# Recognizing a glutaredoxin surface with a helical minibinder

A binder for this site on a Eubacteriales glutaredoxin has to cover exposed hydrocarbon without stranding the polar groups around it. Isoleucines in the target's loops and leucines on a helix lie among threonines, backbone amides, a histidine and charged side chains. Burying the nonpolar groups is generally favorable, but a polar group that loses its water needs a new partner.

Target sequence: MKVIIYGSDICGDCLETKAYLKEHADESIQYNYFDITKSTGNLKRFLKLRDTMNLFAGVREGHTIGIPLFQFEDGTFTLNQQEAYQKMGI

Starting minibinder, 80 residues: GYHGFLVDDAGLDEDREFLKDLLEWVKRDFPKNAADADRLIAKLDAAKDLREALKKAQKFAVFVMLGGTPSPSFLRFLFN

Computed backbone of the complex, before any changes:
């Protein structure tokens, strides 16, 4: 299973996800972590999703950033860490 | 196979305009941080080291969007 994660190391929840994945993900989980403070390209890609998707409607209205974001190979997205772990089977 | 992992050192002027637009948007959503955002916009235009200025502006924008209030030490980092 392939998973794309947008996050940042200045975000506590994102660091929690990195630690959880390091401990619980096995070789069946292929995840890529893109830090949106490390690359302008990563930030541009993330903000395009944040500004256009209905998933982020509450995020935009609540004036929060919306990370960590999980993007799954089947085309589904979640902002919920527990839902993401459950979907990964960890 | 990492998408977006490549270091992209082209388009620094394009990145300047992107970060300026983002900071204008941050000012609207986070008015308490507008003065610092304006200072960073000005630094992006005047920067002798644009690459460093972009990193600082990017960290500021994300930090404010996380709901953070910049500390005095973070402000010194941004504007040194």
């Amino acid at each position: 299973m392939k998973v794309i994660i947008y996050g940042s190391d200045i975000c506590g929840d994102c660091l929690e996800t990195k630690a959880y994945l390091k401990e619980h993900a096995d070789e069946s989980i292929q995840y890529n972590y893109f830090d949106i403070t490390k690359s302008t390209g990563n930030l541009k890609r993330f903000l395009k999703l944040r500004d256009t998707m209905n998933l982020f409607a509450g995020v935009r209205e609540g004036h929060t950033i919306g990370i960590p974001l999980f993007q799954f190979e089947d085309g589904t997205f979640t902002l919920n860490q527990q839902e993401a772990y459950q979907k990964m089977g960890i | 196979g990492y998408h977006g992992f490549l270091v992209d050192d082209a388009g620094l002027d394009e990145d300047r305009e992107f970060l300026k637009d983002l900071l204008e948007w941050v000012k609207r959503d986070f008015p308490k941080n507008a003065a610092d955002a304006d200072r960073l916009i000005a630094k992006l235009d005047a920067a002798k080291d644009l690459r460093e200025a972009l990193k600082k502006a990017q960290k500021f924008a994300v930090f404010v969007m996380l709901g953070g209030t910049p500390s005095p030490s973070f402000l010194r980092f941004l504007f040194n």

All structures and binding effects described here are computed, not measured. Each variant is compared with the reference, the best design up to that point, and its substitutions are carried forward only if it improves on that design.

## Helices 1 and 3

In the starting design, binder helix 1 runs along the target helix bearing Thr40, Leu43, Lys44 and Leu47. Binder helix 3 meets the target loops around Ile10, Ile36 and Ile65.

H3M is predicted to be tolerated, with no real change in binding. Neither histidine nor methionine at this helix 1 position makes a lasting contact with the target, so the starting design remains the reference.

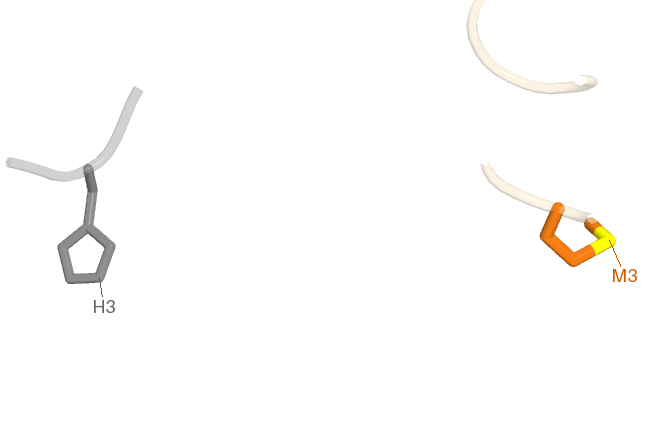
H3M, with the old binder laid onto the new pose, the old side chain gray and the new one orange; target residues, blue in other close-ups, are too distant to be drawn. Only one of the repeated predictions is pictured each time, with dashes for its possible hydrogen bonds; the discussion ignores those that don't recur across predictions.

H3L+M65D is disfavored by the calculation. In the reference, binder Met65 rests against target Ile65 and their backbones share a hydrogen bond, whereas the variant cannot be placed reliably. Since position 3 lacks a steady contact, the likelier cause is the aspartate, which brings a charge to a nonpolar neighbor, although the pair does not isolate it.

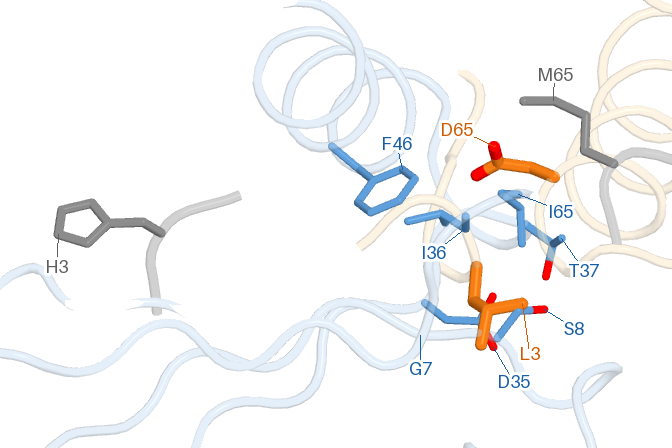
H3L+M65D laid onto the reference pose, with target residues including Ile36, Phe46 and Ile65.

K59I+F63I leaves computed binding about the same. Binder residue 59 only grazes target Ile10 and Thr37, as either lysine or isoleucine. Binder Ile63 leans on target Ile10 as the phenylalanine does, suggesting that this contact needs no aromatic ring.

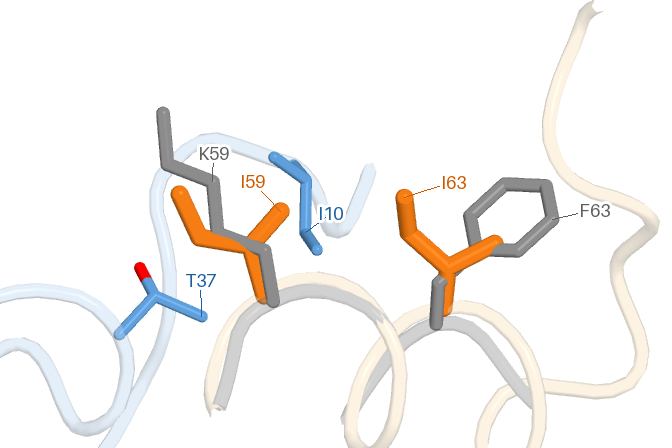
K59I+F63I beside target Ile10 and Thr37.

With F18Q+Q58S, predicted binding is weaker, and no dependable complex emerges. In the reference, binder Phe18 covers target Thr40, Leu43, Lys44 and Leu47. Binder Gln58 hydrogen-bonds to target Thr40 and to the backbone of Ile36 and Ser39, while lying against Thr37 and Leu43. Glutamine is a polar replacement for a ring, and serine is probably too short to span that network, so either substitution could be responsible.

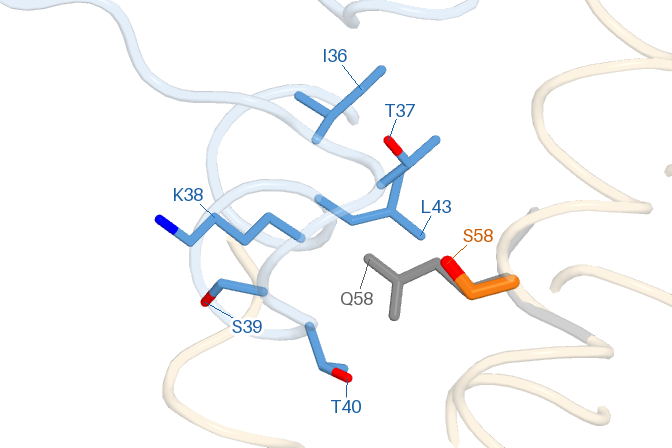
Q58S laid onto the reference pose, with target Ile36 through Thr40 and Leu43.

Q58I+V62L is predicted to be damaging. Binder Val62 normally nestles among target Ile10, Ile36, Thr37 and Ile65, but the variant's binding mode is uncertain. Isoleucine cannot make the side-chain hydrogen bonds of Gln58, and leucine may fit poorly in the space that valine fills. The two effects cannot be separated here.

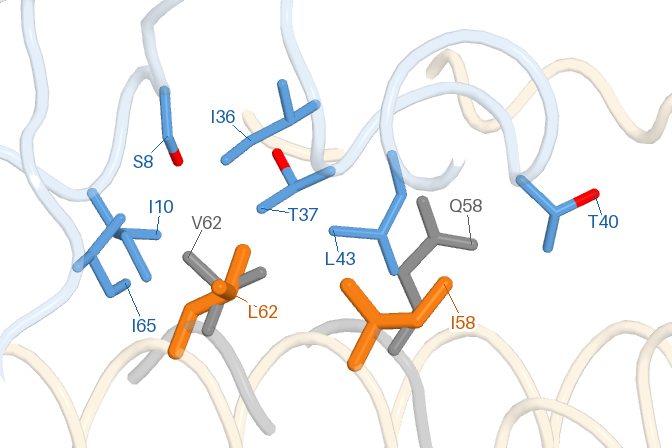
Q58I+V62L among target residues including Ile10, Ile36, Thr37 and Thr40.

Computed binding goes down with F30V+V62W, and the binder has no well-defined position. Valine removes the ring that binder Phe30 sets against target His63, while tryptophan brings a bulky indole to the Val62 site. Lost contact and crowding are both plausible causes.

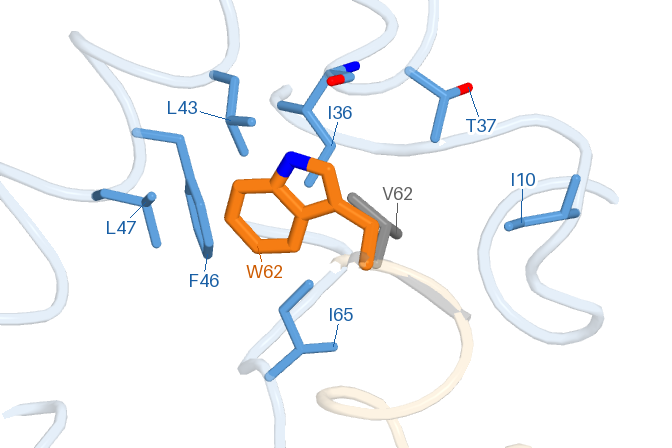
V62W laid onto the reference pose, with target residues including Ile10, Ile36, Leu43 and Ile65.

## The target's His63 loop and Leu47 helix

F30H is predicted to be advantageous and becomes the reference. Like phenylalanine, histidine in this binder loop lies against target His63, but it also forms a hydrogen bond to that residue's backbone. A ring with polar nitrogens seems well suited to an exposed loop, where it can provide packing and hydrogen bonding together. Elsewhere, binder Val62 loses its contact with target Ile65.

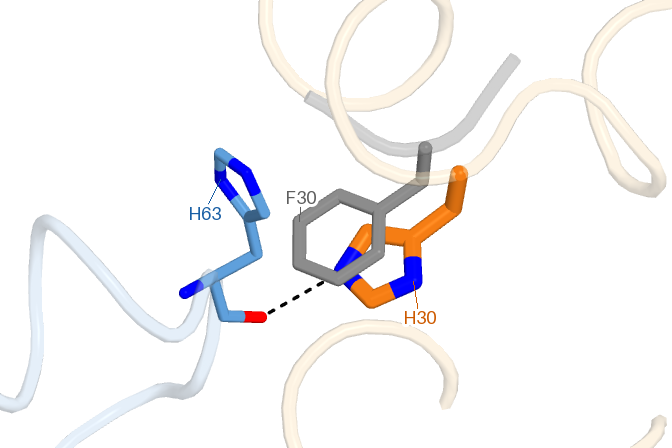
F30H beside target His63.

F18A is strongly disfavored by the calculation, which finds no reliable complex. A methyl group replaces the binder ring that spans target Thr40, Leu43, Lys44 and Leu47. This single substitution isolates the importance of Phe18, which probably shields the two leucines and the hydrocarbon stem of the lysine from water.

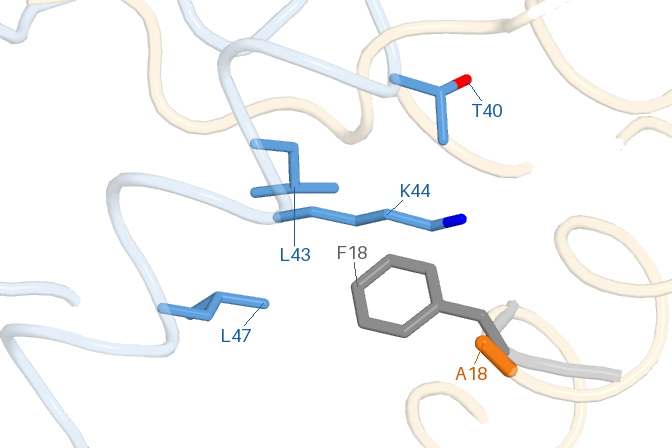
F18A laid onto the reference pose, facing target Thr40, Leu43, Lys44 and Leu47.

With D29H, computed binding goes up sharply, and this variant becomes the reference. In the F30H design, binder Asp29 both touches and hydrogen-bonds to target His63, whereas histidine keeps only the packing. Binder Trp25 now meets target His63, binder Val62 regains target Ile65, and binder Met65 reaches target Thr64, while binder Leu22 leaves target Leu47. The gain may come from removing a carboxylate that is costly to strip of water, or from a closer fit along the loop. A hydrogen bond does not always repay the burial of a charge.

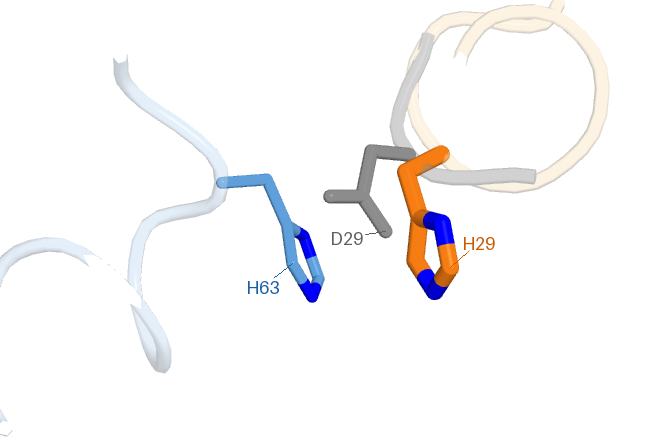
D29H beside target His63.

M65Y is predicted to be severely damaging. Binder Met65 lies along target Thr64 and Ile65 and pairs its backbone with that of Ile65, but with tyrosine the docking becomes uncertain. A rigid, bulky ring may keep the backbones apart. Together with the aspartate variant, this suggests a preference for a flexible, nonpolar side chain.

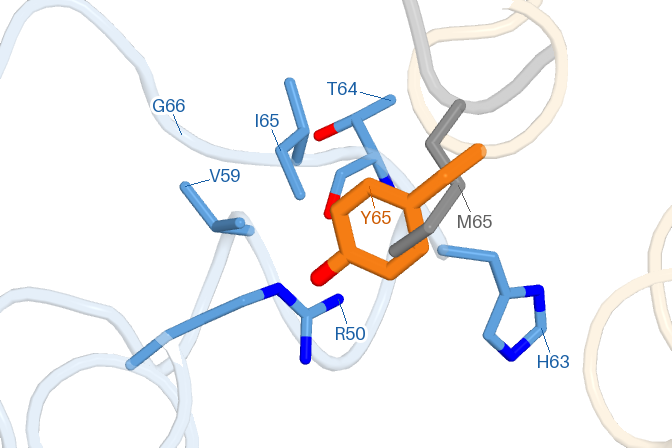
M65Y laid onto the reference pose, with target residues including Arg50, His63, Thr64 and Ile65.

W25R+L54I is favored by the calculation, and both substitutions enter the reference. Binder residue 25 exchanges packing against target His63 for a salt bridge with Asp51, although the arginine also comes near the like charge of target Arg50. Binder residue 54 only brushes target Thr40 in either form. Target Thr40 gains a hydrogen bond from binder Asp15, while losing its hydrogen bond to Gln58 and its contact with Phe18, and binder Val62 again parts from target Ile65. The salt bridge is an attractive explanation, but neither substitution is tested alone.

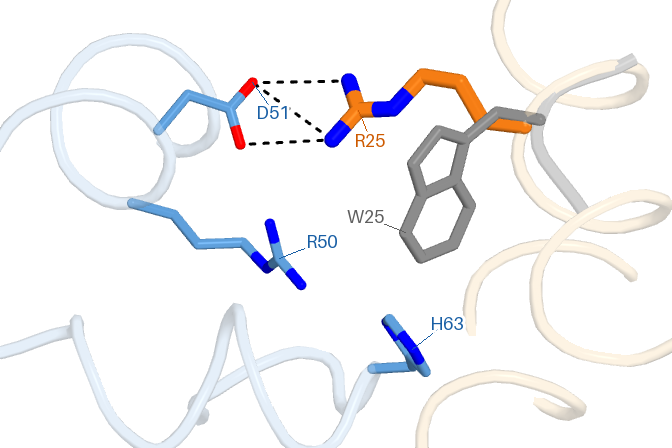
W25R with target Arg50, Asp51 and His63.

## Binder position 62 and the end of helix 1

H29T+V62W makes predicted binding much weaker, leaving no trustworthy pose. In the reference, binder His29 touches target His63, and binder Val62 fits against target Ile10, Ile36 and Thr37. Both variants containing Trp62 fare poorly, which points to crowding, though each carries a second substitution.

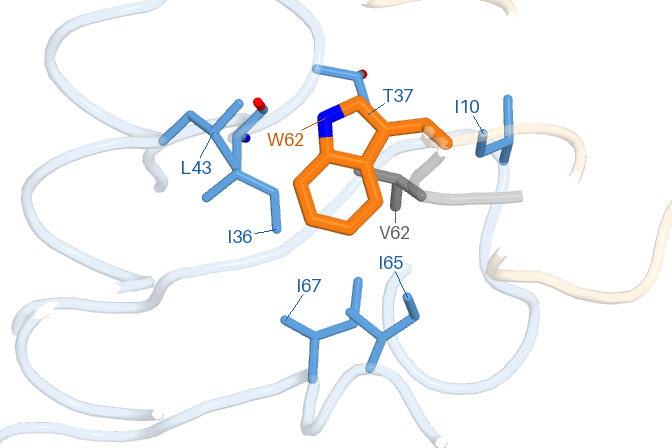
V62W among target Ile10, Ile36, Thr37, Leu43, Ile65 and Ile67.

V62A sends computed binding steeply down. Where valine sits snugly, alanine only skims target Ile10, Thr37 and Ile65 and no longer reaches Ile36. Binder Phe18 and Gln58 recover their earlier interactions with target Thr40, but binder Asp15 loses its hydrogen bond there, and binder Met65 separates from target Thr64. Removing two methyl groups probably leaves a hydrophobic hollow underfilled.

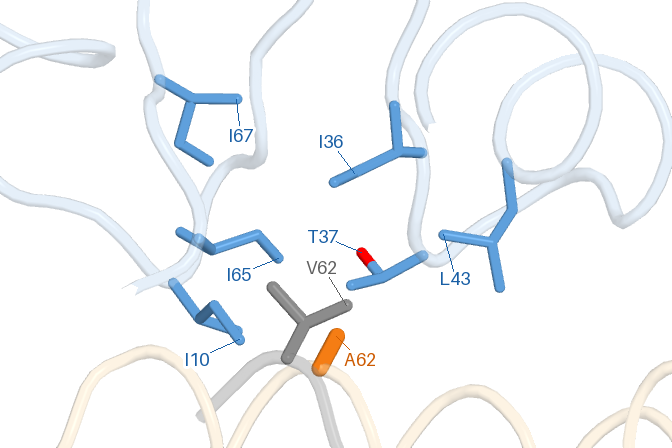
V62A with target residues including Ile10, Ile36, Thr37 and Ile65.

H30E is heavily disfavored by the calculation. Glutamate still hydrogen-bonds to target His63, but the packing and the bond to the backbone supplied by binder His30 are gone, as is the contact of binder Met65 with target Thr64. The site appears to reward a polar ring in a particular geometry, and an acid may be costly here, as proposed for position 29.

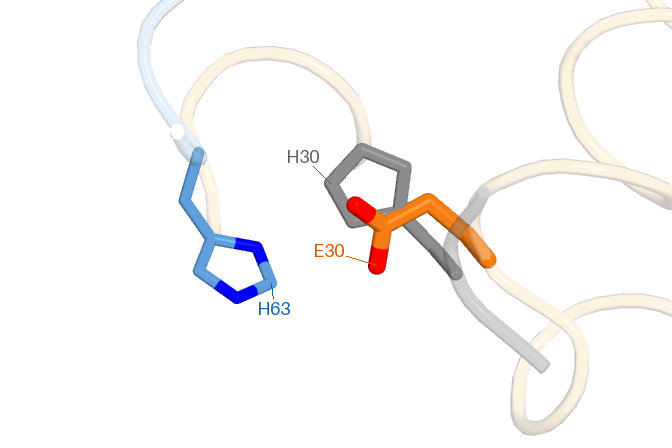
H30E beside target His63.

H29S is predicted to be tolerated, with binding about level, so the reference keeps histidine. Serine also rests against target His63. That so small a residue suffices suggests that the benefit of D29H owes more to losing aspartate than to gaining an imidazole.

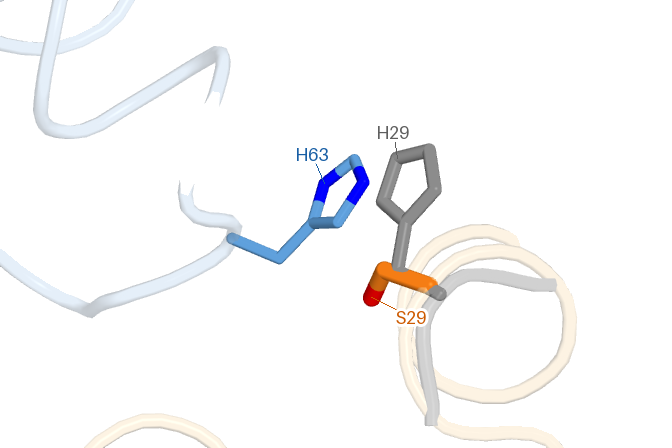
H29S beside target His63.

V62S is predicted to be highly damaging, and the binder's placement becomes unreliable. Serine gives up valine's branched contact with target Ile10, Ile36 and Thr37 and brings a hydroxyl into largely nonpolar surroundings. Across the variants at this position, both size and hydrophobicity appear to matter.

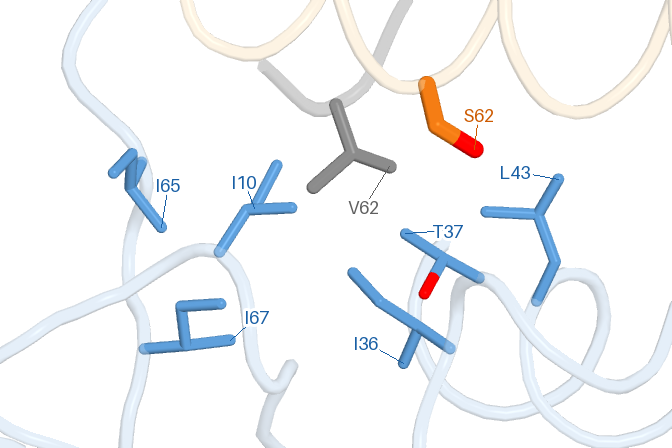
V62S laid onto the reference pose, with target residues including Ile10, Ile36, Thr37 and Ile65.

## The interface as a whole

The best design overall carries W25R+D29H+F30H+L54I. Its complex is modelled with confidence, and its predicted binding is much stronger than that of the starting design.

Final sequence: GYHGFLVDDAGLDEDREFLKDLLERVKRHHPKNAADADRLIAKLDAAKDLREAIKKAQKFAVFVMLGGTPSPSFLRFLFN

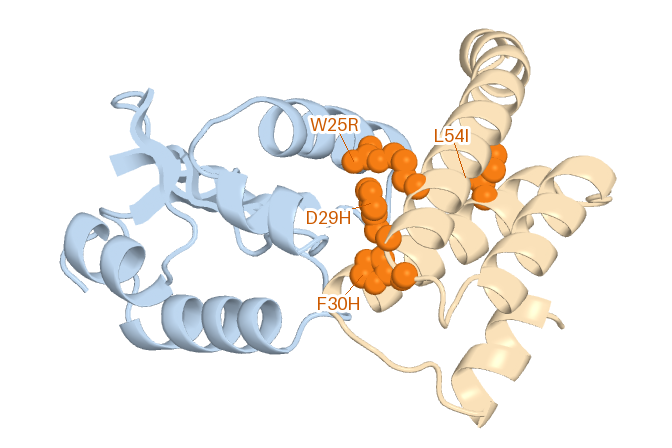
The whole final complex, with the target pale blue, the binder pale orange and the side chains that differ from the start as orange spheres.

The predictions favor a closely fitted nonpolar center. Binder Phe18 supplies a broad ring over target Leu43, Lys44 and Leu47. Binder Val62 supplies a compact, branched group against target Ile10, Ile36 and Thr37, and flexible binder Met65 follows target Thr64 and Ile65 with a backbone hydrogen bond. In the final model, binder Leu22 touches target Leu47 and binder Leu66 covers target Ile10, Cys11, Ile65 and Ile67, though neither leucine is varied.

Around this center, the calculation favors histidine at binder position 30 and histidine or serine at 29, both facing target His63. Binder Gln58 bonded to the target backbone and binder Arg25 paired with target Asp51 are supported only by double substitutions, while the salt bridge from binder Asp15 to target Lys44 is untested. Binder positions 3, 59 and 63 allow some latitude. The predictions argue against acids at 29 or 30, a small residue at 18, a small or polar residue at 62 and tyrosine at 65, and, less directly, against extra bulk at 62 or a negative charge at 65.